# Minibinder substitutions against a Bacteroides acyltransferase

The target is an acyltransferase from Bacteroides.

Target sequence: MEKRTLRQHLSRLVRCFYTYFYLKSLKGMDIGKNCSVAKSATMERAYPKSIHIGDNSRISIEAMVLGHDFFRGKEQSDTFIGHNTVIGGRSIVLPGLKIGNHVFVGAGAVVTKDIPDHCLVAGNPAKIVRVGIELNDHYQIINHGTRPEKNN

Starting binder sequence: SFHQFFDPNDPDVDARIDERADELAKGIAGMDSSGLQIRLFRIAAREVVKFPPELARALMDALIDDDAEAYERLRNTYPQVKALLDRLQGVVNQ

The two are predicted to dock like this:
């Protein structure tokens, strides 16, 4: 059983309020249930409807999630993040990518390609480090999977 | 900011807070089934709406940023913050 201080309870509450009412209701982002988005995260500002986040997912402190490609003109590049997925602190998700379900993007990673379900990725550019991972509804890895086999 | 959502001069502000609490409860139903988060929200929002805007913003920022030092500084500096936090601690302890 996890013990939390009052400050920790209130911090979680304020972040939930920010995610649900500010990003979802006011900015119109497509954010699922039980998501946590750090205020310090940079979420796409010009095209907020281009960002899609599934249920039970977290966007951590100072992460960047982009939804359009400045260098290709006005083209909207929708970015999809699946359910039970964590975008780690100070990581970057380039526009137009599809991040699967049960994915953990390691802190500081730069995601340049789509990520399949159940993968842990890290580095710049991000590489798959583990496969078969699972996350619970509280943004924690509960099955750490294995190292990927040689590509088949 | 907090006061973008709740106007202290609105005579129906308590009803607005309760509407948002109900929406939040439906939106996070799978996250915390005990109802503690919603109960804390109802109590805290009713008091924070009465704070000066600068104080409400400072408290929200400290909580969003998980800044323990700022949180304790506000608690030790402003009696209305301390009173609120003591009341909320009582709710958590029940």
């Amino acid at each position: 059983m996890e013990k939390r201080t009052l400050r920790q309870h209130l911090s979680r509450l304020v972040r939930c309020f920010y995610t649900y009412f500010y990003l979802k209701s006011l900015k119109g982002m497509d954010i699922g249930k039980n998501c946590s988005v750090a205020k310090s995260a940079t979420m796409e500002r010009a095209y907020p409807k281009s960002i899609h986040i599934g249920d039970n997912s977290r966007i951590s402190i100072e992460a960047m999630v982009l939804g359009h490609d400045f260098f290709r003109g006005k083209e909207q590049s929708d970015t999809f993040i699946g359910h039970n997925t964590v975008i780690g602190g100070r990581s970057i998700v380039l526009p137009g990518l599809k991040i699967g379900n049960h994915v953990f993007v390691g802190a500081g990673a730069v995601v340049t390609k789509d990520i399949p379900d159940h993968c842990l990725v890290a580095g710049n550019p991000a590489k798959i480090v583990r496969v078969g991972i699972e996350l619970n509804d509280h943004y924690q890895i509960i099955n750490h999977g294995t190292r990927p086999e040689k590509n088949n | 900011s907090f006061h973008q959502f709740f106007d202290p001069n609105d005579p129906d502000v308590d009803a607005r807070i309760d509407e948002r609490a109900d929406e939040l409860a439906k939106g996070i139903a799978g996250m915390d089934s005990s109802g503690l988060q919603i109960r804390l929200f109802r109590i805290a929002a009713r008091e924070v709406v009465k704070f000066p805007p600068e104080l409400a913003r400072a408290l929200m920022d400290a909580l969003i940023d998980d800044d323990a030092e700022a949180y304790e500084r506000l608690r030790n500096t402003y009696p209305q913050v301390k009173a609120l936090l003591d009341r909320l601690q009582g709710v958590v302890n029940q």

All structures and binding outcomes here come from computation, not from measurement.

## Variant 1: L40A and Q89N

L40A with Q89N leaves predicted affinity about level with the starting design, which remains the template. Binder L40 only grazes target H9, L10 and L13, so alanine probably has little to lose. The shorter N89 loosens its contact with target L6.

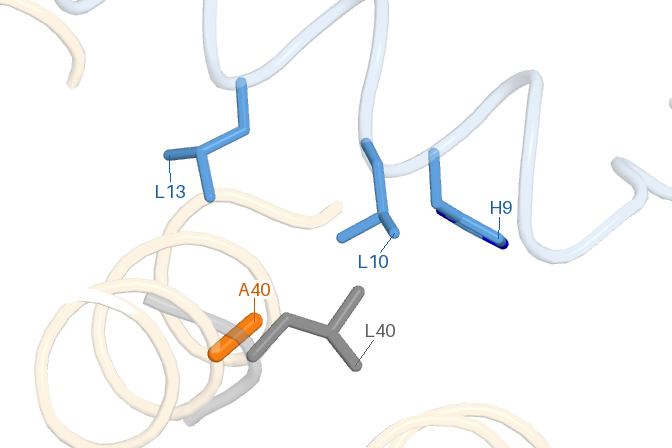
L40A beside target H9, L10 and L13, with the old side chain gray, the new one orange and target residues blue. The close-ups each come from a single predicted structure, whose polar contacts are dashed; some don't hold up in repeat predictions, and the text doesn't count them.

## Variant 2: L36F and A68I

Combining L36F and A68I makes no appreciable difference to predicted stability. F36 sits more fully against target H9, but binder V92 loses that histidine, possibly an even trade. Position 68 meets target R7 with either side chain.

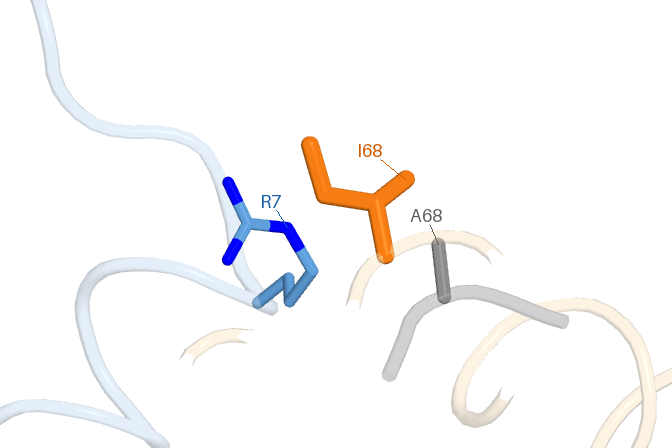
A68I next to target R7.

## Variant 3: R20L and L88I

R20L plus L88I is predicted to destabilize the complex. In the template, R20 rests against target F21, and L88 against target L6 and L10. The variant cannot be placed reliably on the target, so contacts offer no explanation.

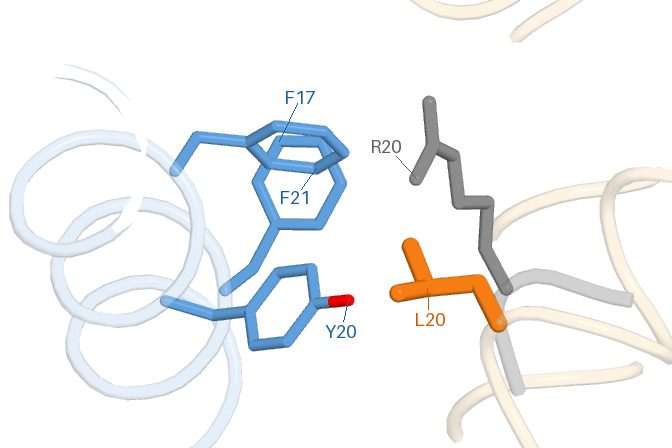
R20L with target F17, Y20 and F21.

## Variant 4: D61M and L88F

With D61M and L88F, predicted affinity is lower. Uncharged M61 gives up the salt bridge to target K39, whereas F88 still meets target L6 and L10. The missing charge pair is the likelier cause, although binder F6 also loses target F17.

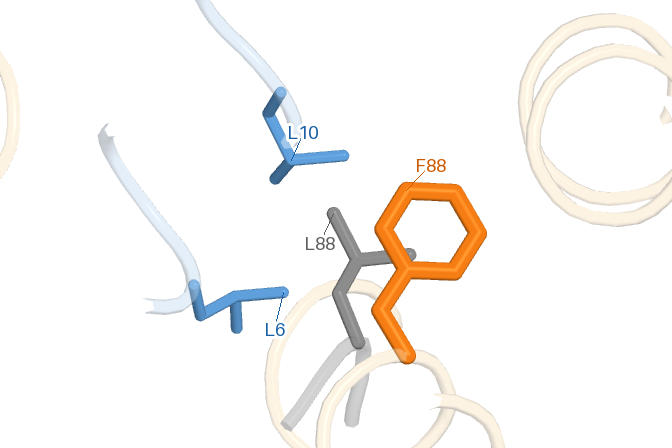
L88F beside target L6 and L10.

## Variant 5: A68I and V92I

A68I together with V92I is predicted to be roughly neutral. I68 stays against target R7, and I92 reaches target L6 as well as H9, without evident benefit. The starting design is still the template.

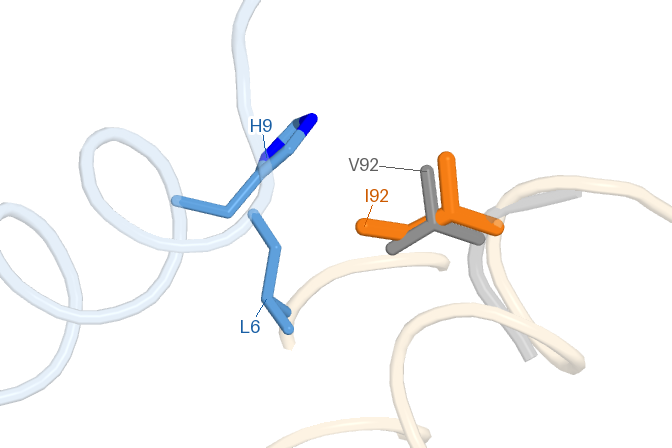
V92I near target L6 and H9.

## Variant 6: Q37L and M60F

Q37L and M60F are predicted to stabilize the complex greatly, and this variant becomes the template. In helix 2, L37 keeps target L13 and adds H9. In helix 3, F60 keeps target V14 and adds F17. Binder F2 also reaches F17, R20 hydrogen-bonds to target S25, and G27 bonds backbone to backbone with target N34.

Replacing a polar amide with leucine and adding an aromatic ring plausibly suits this hydrophobic face of the target helix, but neither substitution is tested alone.

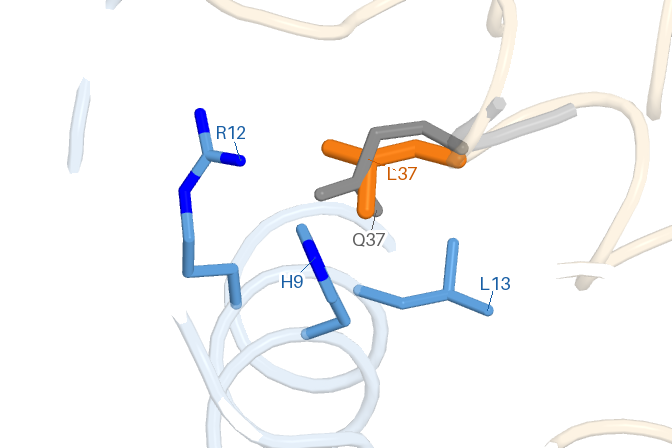
Q37L with target H9, R12 and L13.

## Variant 7: Q4K and L88F

Adding Q4K and L88F to the new template leaves predicted affinity essentially unchanged. Loop position 4 loses only a glancing contact with target L26. F88 covers target L6 and L10 as leucine does, suggesting room for a ring but no advantage.

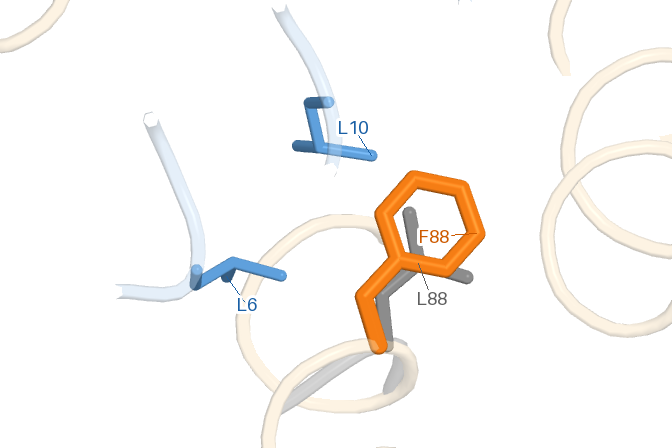
L88F alongside target L6 and L10.

## Variant 8: F5D and L24M

Predicted affinity falls with F5D and L24M. Binder F5, in the N-terminal loop, nestles among target F17, F21, Y22 and L26; aspartate retains only F21, and its charge probably suits this nonpolar patch poorly. In helix 1, M24 trades target Y20 and F21 for L13 and F17, which may also contribute.

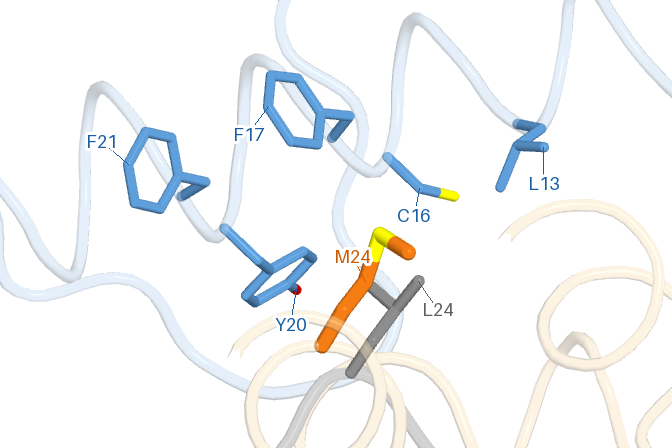
L24M among target L13, C16, F17, Y20 and F21.

## Variant 9: R20Y and L88V

R20Y with L88V gives a less stable predicted complex. Tyrosine keeps target F21 but lacks arginine's hydrogen bond to target S25. In helix 5, the shorter V88 reaches target L6 but no longer L10. Either loss could matter.

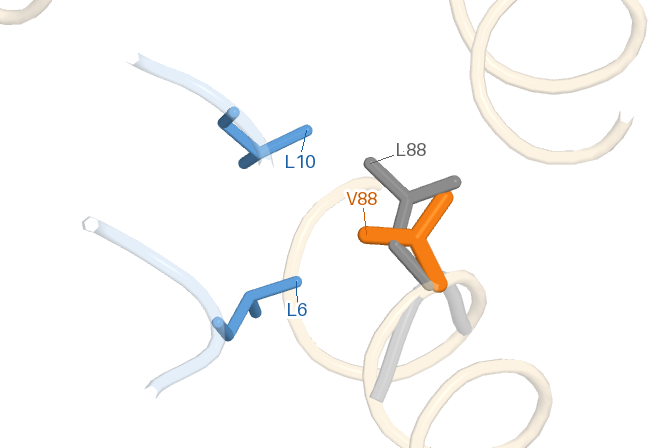
L88V near target L6 and L10.

## Variant 10: F5N and M31F

F5N and M31F lower predicted affinity. N5 touches only target F17, suggesting that a small polar residue is a poor replacement even without charge. F31 still lies against target C16 and N34, but its backbone hydrogen bond moves from N34 to target R12.

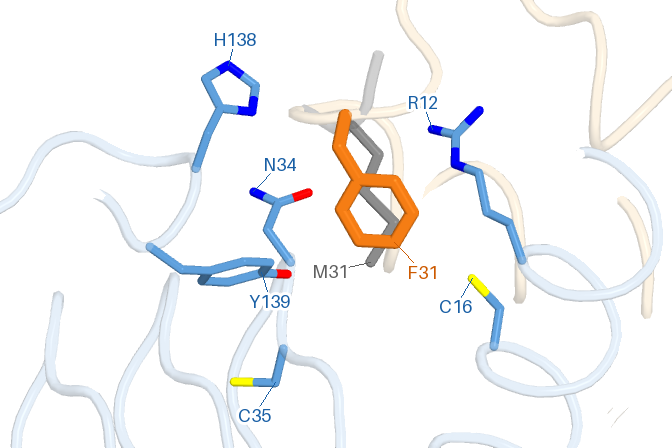
M31F with target R12, C16, N34, C35, H138 and Y139.

## Variant 11: F5I and E23K

The pair F5I and E23K is predicted to destabilize the complex. I5 holds target F17 and F21 but misses Y22 and L26, so hydrophobicity alone seems insufficient. K23 also loses glutamate's contact with target F21.

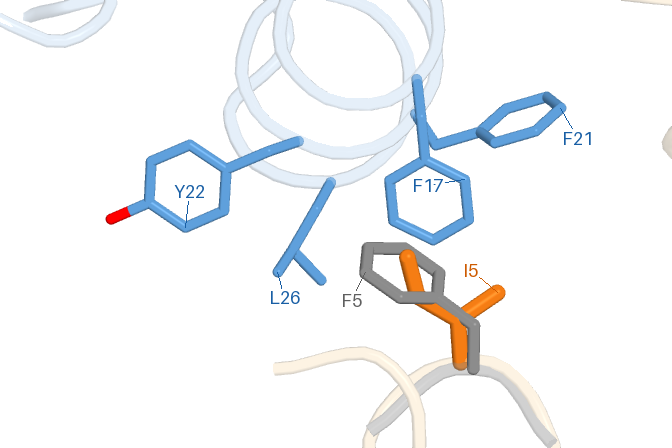
F5I beside target F17, F21, Y22 and L26.

## Variant 12: F6L and L40M

Predicted affinity holds about steady with F6L and L40M. Binder position 6 sheds a faint contact with target F17, while M40 settles against target H9 and L10. Binder R20 loses its hydrogen bond to target S25, so gains and losses may cancel.

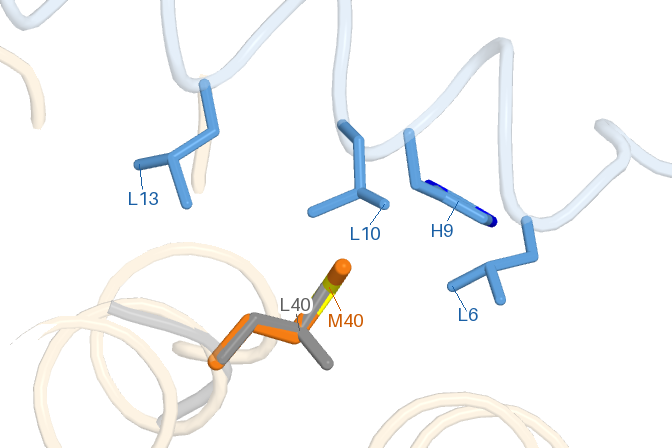
L40M among target L6, H9, L10 and L13.

## Variant 13: F5L and R20H

With F5L and R20H, predicted affinity is much lower. L5 retains only target F17, and H20 meets target F21 without bonding to S25. Binder G30 and M31 also lose backbone hydrogen bonds to target N34, suggesting a disturbance that spreads along helix 1.

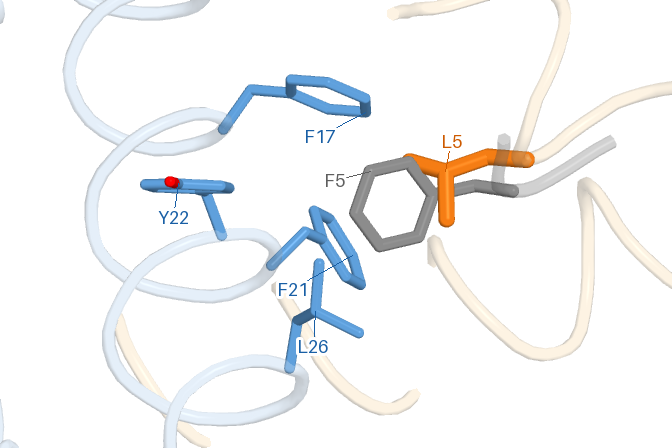
F5L with target F17, F21, Y22 and L26.

## Variant 14: Y71F and L85Y

Y71F plus L85Y weakens predicted binding. F71 still touches target R7 and Y85 target L6, so the direct contacts do not explain it. The cost may lie elsewhere, as binder G30 and M31 lose their hydrogen bonds to target N34.

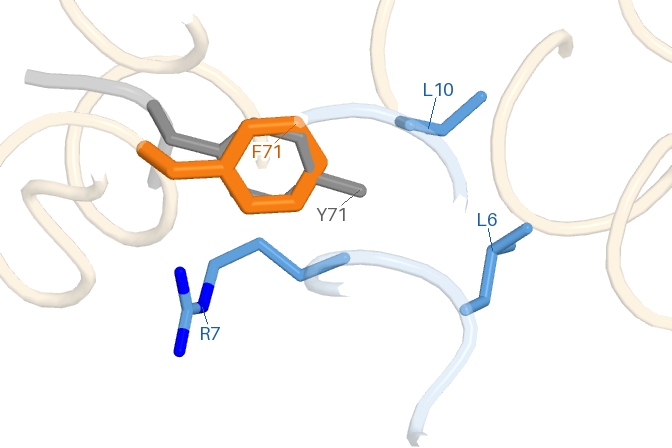
Y71F near target L6, R7 and L10.

## Variant 15: G30I and L36F

G30I and L36F have little net effect on predicted stability. I30 exchanges glycine's backbone hydrogen bond to target N34 for packing against N34 and D137, perhaps a fair swap. Position 36 leans on target H9 either way.

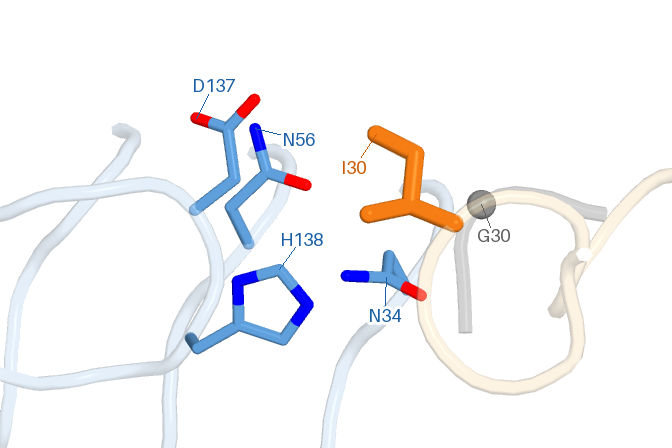
G30I with target N34, N56, D137 and H138.

## Variant 16: R20Y and A68I

R20Y with A68I is predicted to destabilize the complex severely. Binder Y20 touches target F17 and F21 but loses the S25 hydrogen bond, and binder F2, F5 and G27 lose contacts too. I68 keeps target R7 and appears in earlier neutral variants, making R20Y the likelier cause.

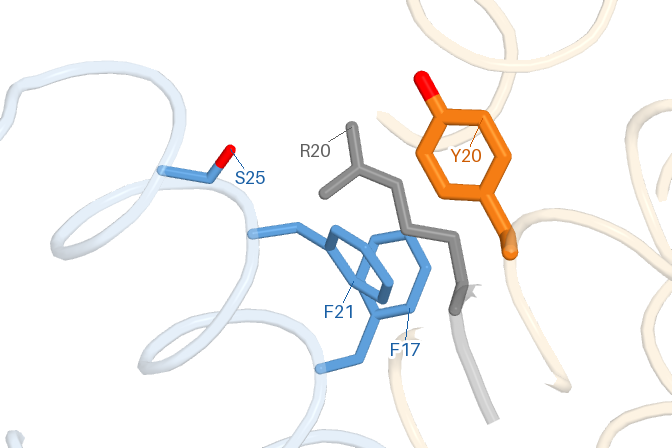
R20Y beside target F17, F21 and S25.

## Variant 17: F51W and I64Q

Predicted affinity is higher with F51W and I64Q, and both join the template. Q64 gives up target Y18, keeps V14 and K39, and adds a hydrogen bond to K39, where an amide plausibly suits the charged lysine. Loop position 51 makes no lasting target contact before or after, though an indirect contribution remains possible.

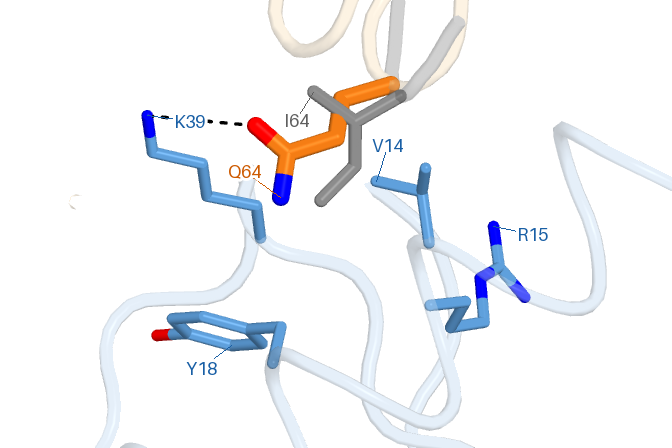
I64Q with target V14, R15, Y18 and K39.

## The final design

Variant 17 is the best overall, carrying Q37L, F51W, M60F and I64Q, with far higher predicted affinity than the starting design.

Final binder sequence: SFHQFFDPNDPDVDARIDERADELAKGIAGMDSSGLLIRLFRIAAREVVKWPPELARALFDALQDDDAEAYERLRNTYPQVKALLDRLQGVVNQ

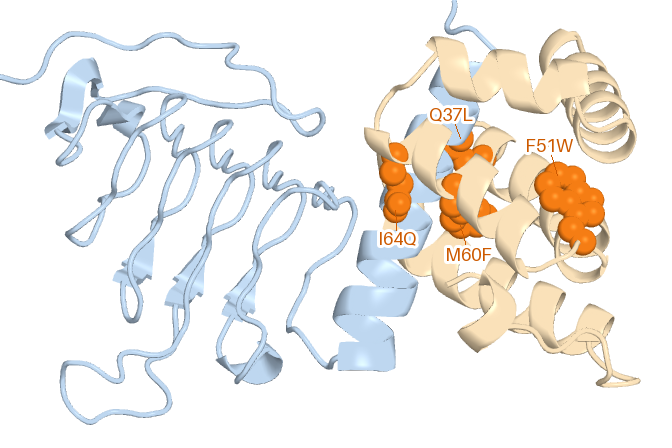
The final complex, with the target pale blue, the binder pale orange and the substituted side chains as orange spheres.

## What this target wants from a binder

The predictions favor hydrophobic coverage of the target helix. Binder L37, F41, F60 and L63 cover the stretch from target H9 to F17, while L85 and L88 meet target L6. Further along, they favor phenylalanine at binder position 5 against target F17, F21 and L26, with binder L24 and R20 also resting on F21.

Around this core, the favored design is polar: binder D61 and Q64 engage target K39, D66 pairs with target R7, R20 bonds to target S25, and the backbone of G27, G30 and M31 bonds to target N34.

The predictions argue most consistently against replacing binder F5 or R20: every such variant has lower predicted affinity, although each carries a second substitution. Removing the charge at binder position 61, placing valine or isoleucine at 88, or combining Y71F with L85Y also looks unfavorable. Extra bulk at binder positions 36, 68 and 92 brings no evident predicted gain.